Side-chain preferences at the surface of an archaeal TRASH domain-containing protein

The surface that the binder covers is mostly helical, with aromatic and aliphatic side chains lying among charged and polar ones. It belongs to a TRASH domain-containing protein from Archaea, and the binder is a 63-residue miniprotein of three helices. All structures here are computed, and every change in binding is a prediction rather than a measurement.

Target sequence: MTNEKANQDLKMPNPDIQEILADFSHFYILLMLNEKALHGYGLMKKYEKRTGKKLSPGTLYPFLQELEEKKIVTQKQEDIGKKRKIVYSLTKKGEQFSDQLFKRFAAITVSALGSSLKVCASCGARVLDGAHHEEVNGTTLTFCCVHCAKAFKQSL

Starting binder sequence: QRREIEEFLRMVREFLIELREERRGGEARRIVEYFRREIRDAIENASPEGRRILEELLRILEQ

Predicted complex (target, then binder):
């Protein structure tokens, strides 16, 4: 049970998390909301200040709506002077979701860097997640698959 | 390709620098610790070039 959840987290852990990690702006919106509740204009301005890139309303508001439908974010109308502003904040579920997202982001990012920096000891091809590892002569070597490992050992 | 990996690495560096500057927030500090742990684990099996790059990223988080 727990082992299957860990394996699915590596391959296809949660469709919502995978979709957010595919778009850095979505990830960054959640990072900003973890720091404090903000209205939409505040999110767009802070995003631009921190990243140097514009965050459009067409990207922001559909994503916030999706998060609200999933109960990750809640919105409140607040009166600030004569204006009503919609302020977005994380729910308790949203805080837990964000922690899992940030853990997964770190793991996937470092794994992607590690994979891009590893090559198959047999054929020299870059090795992605799912590589086969074997100890050969006291050294752990990385292979594309068991067939590459077998071929390598047969050439020794 | 090499170009795509270089762009990804640049984005990761910029993100880690931003996290370091924001670490007064509790969540930014947790994310920094998640990255430190993952990087240290990855260094154990990295090629020499990969180790160099991962150690650079670790130094960013520790400054």
């Amino acid at each position: 049970m727990t082992n299957e959840k860990a394996n699915q987290d590596l391959k296809m852990p949660n469709p919502d998390i995978q979709e957010i990690l595919a778009d850095f702006s979505h990830f960054y919106i959640l990072l900003m909301l973890n720091e404090k509740a903000l209205h939409g204009y505040g999110l767009m301005k802070k995003y631009e200040k921190r990243t140097g890139k514009k965050l459009s309303p067409g990207t922001l508001y559909p994503f916030l709506q999706e998060l609200e439908e999933k109960k990750i974010v809640t919105q409140k109308q607040e009166d600030i002077g004569k204006k009503r502003k919609i302020v977005y904040s994380l729910t308790k579920k949203g805080e837990q979701f964000s922690d899992q997202l940030f853990k997964r982001f770190a793991a996937i990012t470092v794994s992607a860097l590690g994979s891009s920096l590893k090559v198959c000891a047999s054929c020299g091809a870059r090795v992605l997640d799912g590589a086969h590892h074997e100890e050969v002569n006291g050294t752990t070597l990385t292979f594309c698959c068991v067939h590459c490992a077998k071929a390598f050992k047969q050439s020794l | 390709q090499r170009r795509e990996i270089e762009e990804f690495l640049r984005m990761v560096r910029e993100f880690l620098i931003e996290l370091r500057e924001e670490r007064r927030g509790g969540e930014a500090r947790r994310i920094v610790e998640y990255f430190r742990r993952e990087i240290r684990d990855a260094i154990e099996n990295a090629s020499p070039e990969g180790r160099r790059i991962l150690e650079e990223l670790l130094r960013i988080l520790e400054q």

Each candidate carries one or more swaps in the binder and is compared with the baseline, the best design up to that point.

1. The candidate has tyrosine in place of Ala28, a second-helix residue with no steady contact with the target. Following this swap, the complex shows greatly improved predicted binding, and the candidate becomes the baseline. The tyrosine rests against the target's Leu31 and Glu35 and hydrogen-bonds to Glu35 and Arg50. A larger side chain probably fills space that alanine leaves empty, and the hydroxyl may add to the gain.

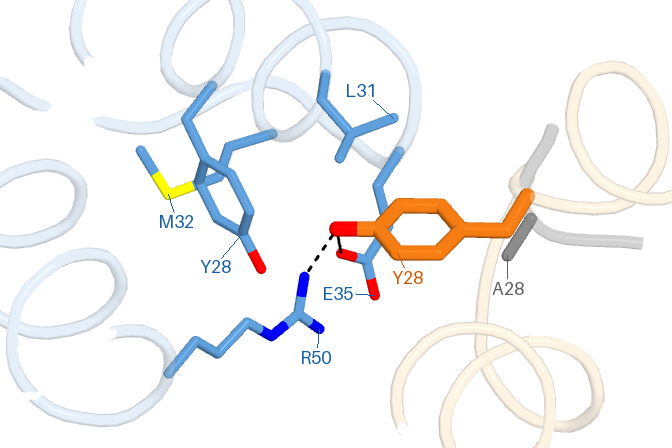
Tyrosine (orange) in place of Ala28 (gray), with the target's Tyr28, Leu31, Glu35 and Arg50 (blue). Dashes in these pictures mark polar contacts in a single prediction; the description keeps to bonds found in a majority of the models.

2. Leucine goes in place of Glu18, alanine in place of Glu22, glutamate in place of Arg30 and leucine in place of Ser47. On the target, Glu18 hydrogen-bonds to Tyr28 and touches Arg50, Glu22 pairs with Arg50 close to Glu35, Arg30 pairs with Asp99, and Ser47 touches Val119. This candidate is predicted to associate far less readily than the baseline and is dropped. No reliable pose emerges. Losing several polar partnerships is a plausible cause, although no single swap can be blamed.

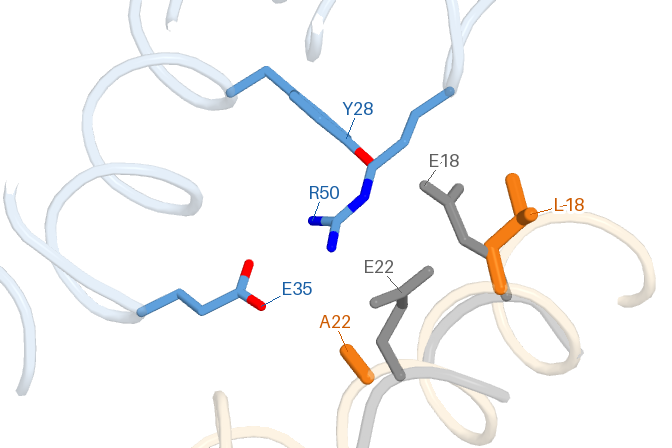
Leucine in place of Glu18 and alanine in place of Glu22, overlaid on the baseline's pose near the target's Tyr28, Glu35 and Arg50.

3. Lysine alone goes in place of Glu18, the first-helix residue that meets the target's Tyr28 and Arg50. Against the baseline, the predicted advantage lies heavily with the baseline. The candidate cannot be placed with confidence. Lysine cannot accept a hydrogen bond from the target's tyrosine and would bring positive charge toward Arg50, either of which could be costly.

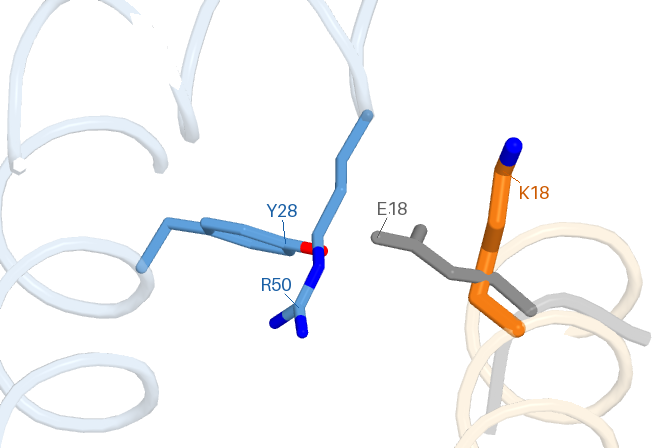
Lysine in place of Glu18, with the target's Tyr28 and Arg50.

4. Arginine goes in place of Glu22, which sits between the target's Arg50 and Glu35, and glutamate in place of Ala42, which grazes the target's Val110. Following these swaps, modelled binding improves, and both are carried forward. Glu42 lies against the target's Val110 and Gly114, extending the reach of the second helix. Arg22 relieves the like-charge pairing with Glu35 but creates another with Arg50, and the binder's Val12 and Glu18 lose some packing. Either swap may account for the gain.

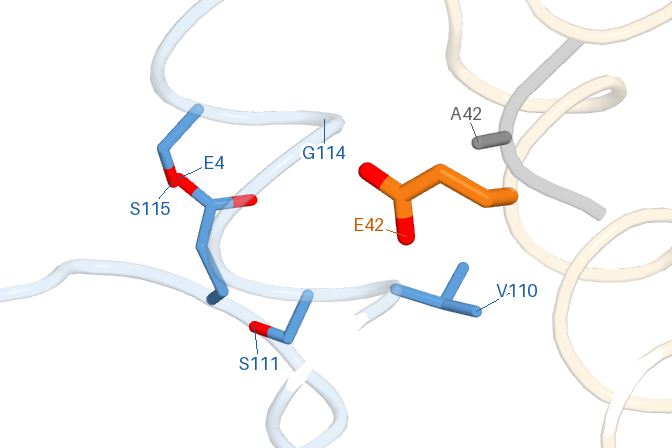
Glutamate in place of Ala42, with the target's Val110, Ser111, Gly114 and Ser115.

5. Leucine alone goes in place of Glu18, which still hydrogen-bonds to the target's Tyr28. The candidate is expected to associate much less readily than the baseline and is set aside. It has no dependable pose. Since a neutral replacement does harm as well as a positive one, the loss of the carboxylate is the likely common cause.

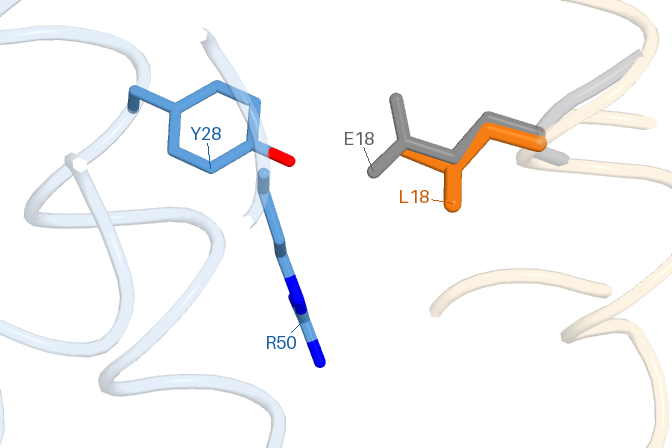
Leucine in place of Glu18, overlaid on the baseline's pose near the target's Tyr28 and Arg50.

6. The candidate has valine in place of Ile5, leucine in place of both Phe8 and Phe15, and alanine in place of Arg37. On the target, Ile5 touches Ser116 and Leu128, Phe8 touches Ala112 and Leu113, Phe15 touches Phe27, Leu31 and Phe105, and Arg37 lies near the like-charged Lys103. In predicted binding, the advantage goes to the candidate, which becomes the baseline. Val5 keeps Ser116, Leu8 adds Ile17, Leu15 keeps Phe27, and Ala37 makes no lasting contact. The binder's Glu7 and Met11 now reach the target's Leu21 and Phe24, and Arg22 forms a salt bridge with Glu35, while the binder's Phe35 loses some packing. Smaller side chains may seat the first helix better, or relief from repulsion at Lys103 may matter more.

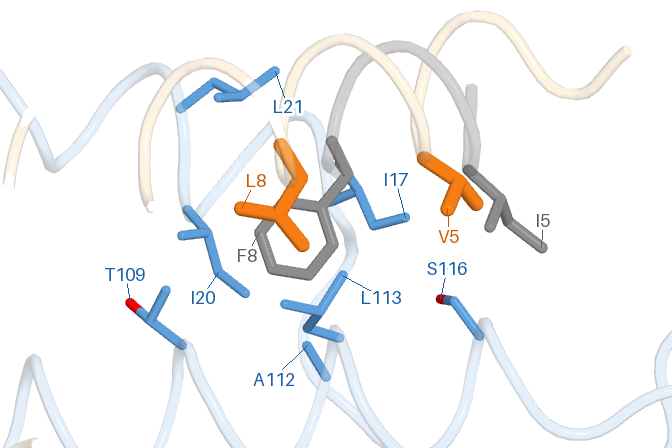
Leucine in place of Phe8 and valine in place of Ile5, with the target's Ile17, Leu21, Ala112, Leu113 and Ser116.

7. Valine goes in place of Glu27, a second-helix residue that only brushes the target's Asn34 and Glu35. Following the swap, the complex shows improved predicted binding, and the valine is retained. It nestles against the target's Leu31, Asn34 and Phe102, and the binder's Ile31 gains contact with the target's Phe27. A compact nonpolar group probably suits this largely hydrophobic patch better than a carboxylate does.

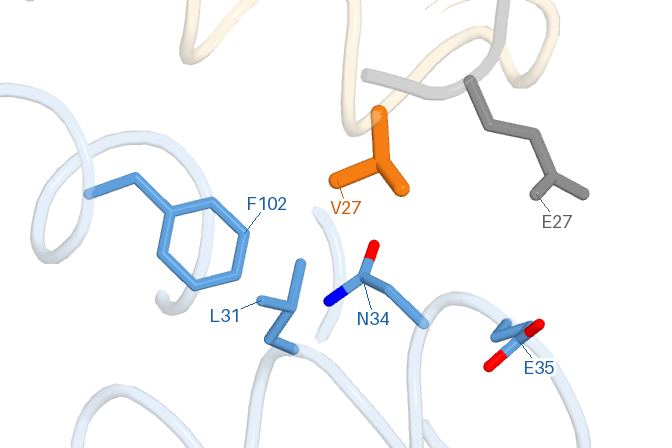
Valine in place of Glu27, with the target's Leu31, Asn34, Glu35 and Phe102.

8. Valine goes in place of Gln1, methionine in place of Glu18, valine in place of Glu49 and methionine in place of Leu54. Gln1 has no steady partner, and Glu18 bonds to the target's Tyr28. Glu49 skims the target's strand residues Thr139 to Leu141, and Leu54 skims its Leu113 and Leu117. The candidate is predicted to associate far less readily than the baseline and is discarded. Its placement is uncertain. Given the single swaps at Glu18, that position is the main suspect.

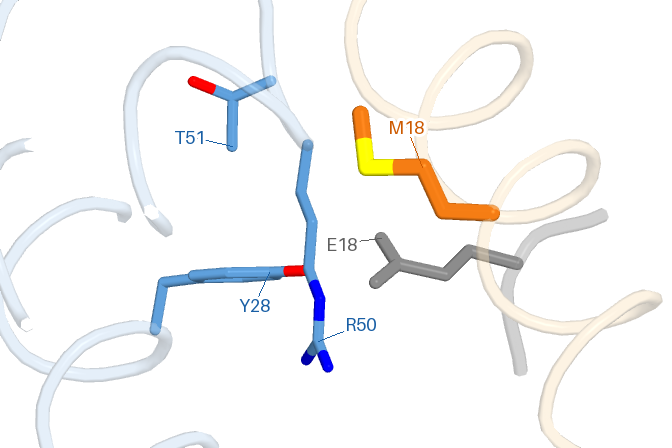
Methionine in place of Glu18, overlaid on the baseline's pose near the target's Tyr28, Arg50 and Thr51.

9. Leucine goes in place of Ile31, which rests on the target's Phe27 and Phe102. The computed comparison is roughly a tie, so isoleucine stays. Leucine keeps both aromatic partners and also reaches the target's Leu31. The site appears to accept either branching pattern.

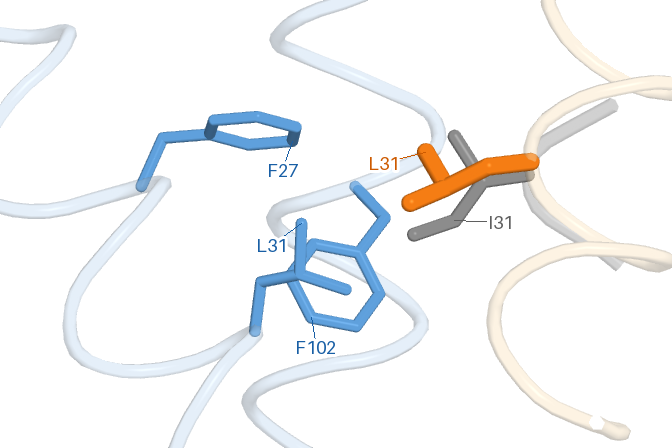
Leucine in place of Ile31, with the target's Phe27, Leu31 and Phe102.

10. The candidate has alanine in place of Leu9, aspartate in place of Glu18, leucine in place of Tyr28 and glutamine in place of Glu42. On the target, the old residues respectively touch Leu113, bond to Tyr28, meet Leu31 and Arg50, and lie on Val110 and Gly114. Following these swaps, predicted binding is essentially unchanged, and the baseline stands. The pose shifts, and Ala9 scarcely reaches Leu113. Asp18 preserves the hydrogen bond, Leu28 still covers the target's Leu31, and Gln42 keeps Val110 while bonding to the backbone of Ser111. This suggests that a carboxylate at binder position 18 and bulk at 28 matter more than the exact residues, although gains and losses may cancel.

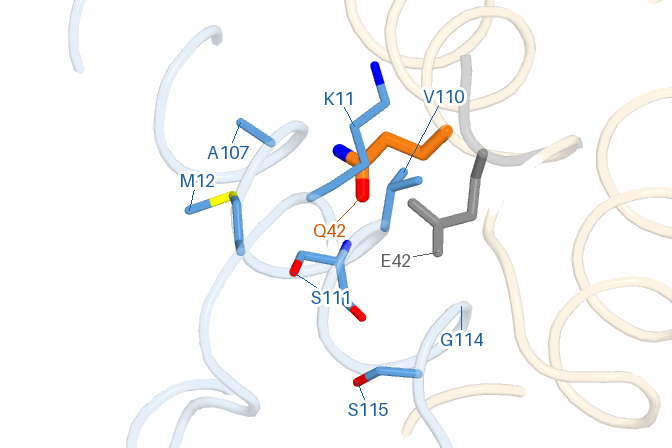
Glutamine in place of Glu42, with the target's Val110, Ser111 and Gly114.

11. Valine goes in place of Ile39, which touches the target's Val110, and glutamine in place of Asn45, which grazes its Lys118. The candidate is expected to associate about as readily as the baseline and is not adopted. Val39 keeps the contact, while Gln45 has no steady partner. Both swaps are conservative and seem to disturb little.

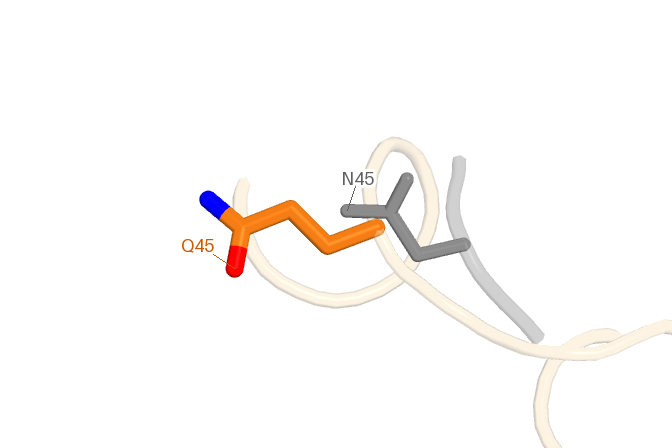
Glutamine in place of Asn45, with no target residue near enough to be drawn.

12. Tyrosine goes in place of Glu49, a third-helix residue that skims the target's Thr139, Thr140 and Leu141. In predicted binding, neither design has a clear advantage, and the baseline remains. The ring only brushes the target's Leu117, so its extra bulk apparently finds little to pack against.

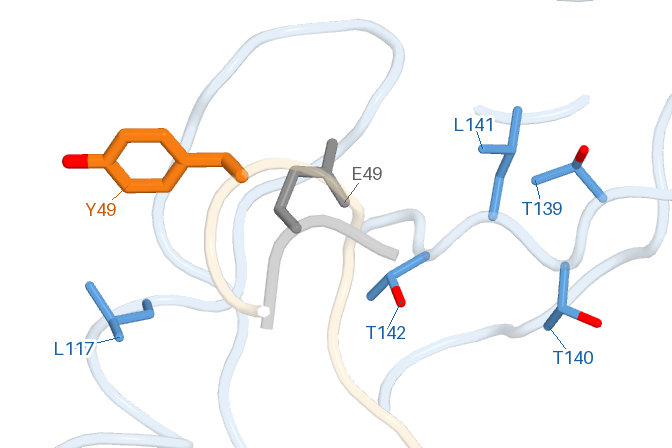
Tyrosine in place of Glu49, with the target's Leu117 and Thr139 to Thr142.

13. Histidine goes in place of Gln1, arginine in place of Glu4, and aspartate in place of both Tyr34 and Glu38. Gln1 has no steady contact. On the target, Glu4 touches Ile17 and Gln18 near Asp16, Tyr34 bonds to Asp99 and covers Phe102 and Lys103, and Glu38 lies on Ala106, Ala107 and Val110. Following these swaps, the modelled complex shows impaired binding, and the candidate is dropped. The pose shifts, and the first helix exchanges several partners, though Arg4 keeps Ile17 and Gln18. Asp34 forms a salt bridge with Lys103 but loses Asp99 and Phe102, while Asp38 bonds to the backbone of Ala107 and loses Ala106. Removing the aromatic ring is a plausible cause, though it is not tested alone.

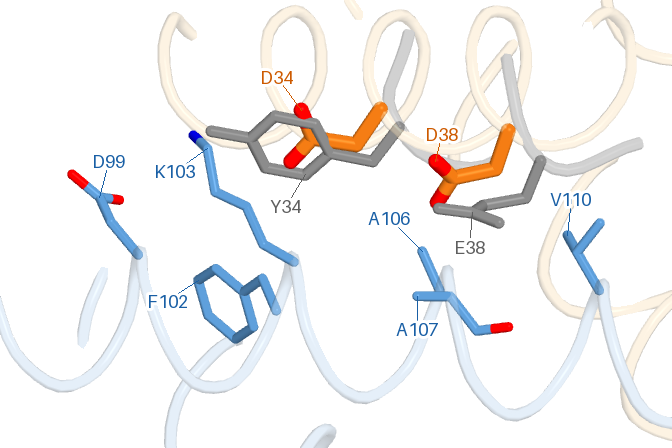
Aspartate in place of both Glu38 and Tyr34, with the target's Asp99, Phe102, Lys103, Ala106, Ala107 and Val110.

14. Serine goes in place of Glu38, which spans the target's Ala106, Ala107 and Val110. The candidate is predicted to associate about as readily as the baseline, which is kept. Serine retains only Val110, and some packing is rearranged elsewhere. The glutamate's charge and length both seem dispensable.

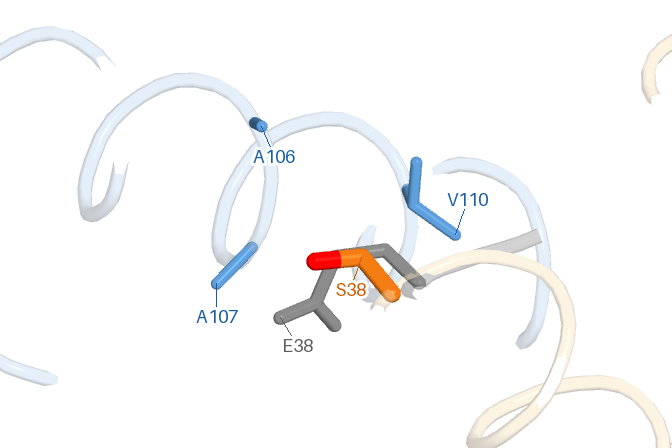
Serine in place of Glu38, with the target's Ala106, Ala107 and Val110.

15. Phenylalanine goes in place of Glu38, over the same alanines and valine of the target. The predicted result against the baseline is a near tie, so glutamate stays. The ring keeps those contacts and adds the target's Lys103. With small and large residues faring alike, this position probably contributes little.

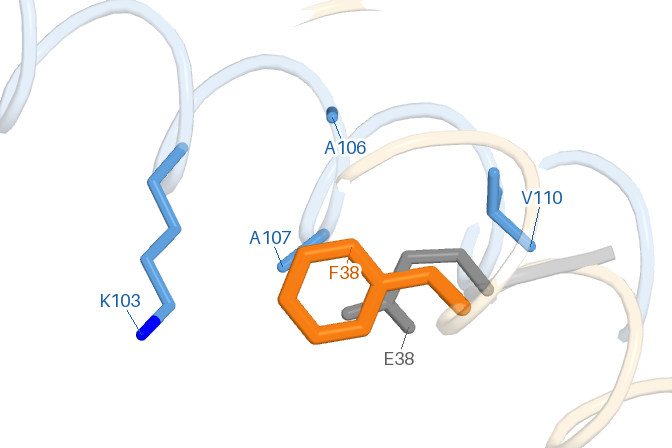
Phenylalanine in place of Glu38, with the target's Lys103, Ala106, Ala107 and Val110.

16. The candidate has tyrosine in place of Arg22, proline in place of Glu42, lysine in place of Ser47 and leucine in place of Glu49. On the target, Arg22 pairs with Glu35 and touches Arg50, Glu42 lies on Val110 and Gly114, Ser47 grazes Leu117 and Thr142, and Glu49 skims Thr139 to Leu141. Following these swaps, predicted binding is severely impaired, and the baseline holds. No trustworthy pose is found. Proline may break the second helix, and tyrosine cannot form the salt bridge, but these effects cannot be separated.

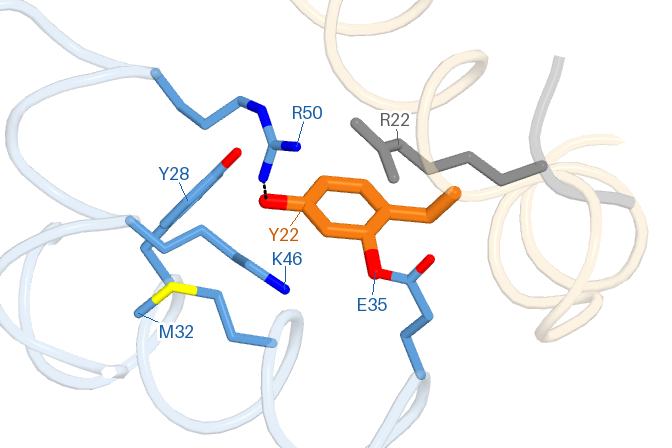
Tyrosine in place of Arg22, with the target's Tyr28, Met32, Glu35, Lys46 and Arg50.

The best design overall is candidate 7, which also carries the swaps of candidates 1, 4 and 6. It is predicted to bind far better than the starting design, with a confidently modelled interface.

Final binder sequence: QRREVEELLRMVRELLIELRERRRGGVYRRIVEYFRAEIRDEIENASPEGRRILEELLRILEQ

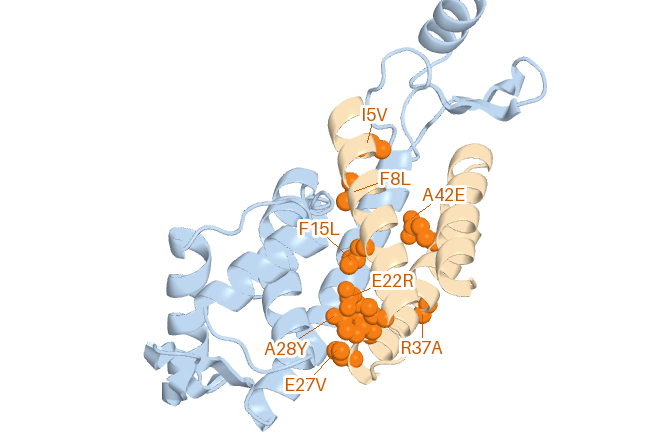
The whole final complex, with the target in pale blue, the binder in pale orange and side chains that differ from the start as orange spheres.

The predictions favor a binder whose first two helices carry the interface. They favor a carboxylate at binder position 18 to hydrogen-bond with the target's Tyr28, and a large side chain at 28, best supported as tyrosine, against the target's Leu31. Compact nonpolar residues at binder positions 27 and 31 suit the patch formed by the target's Phe27, Leu31 and Phe102, and the binder's Tyr34 appears worth keeping against Asp99 and Phe102. The binder's Val5, Leu8, Leu15, Arg22, Ala37 and Glu42 are favored only as parts of combined swaps, whereas position 38 accepts very different residues and tyrosine at 49 adds nothing evident. The predictions weigh most clearly against a nonpolar or positive residue at binder position 18 and, less certainly, against aspartate at 34 or proline at 42.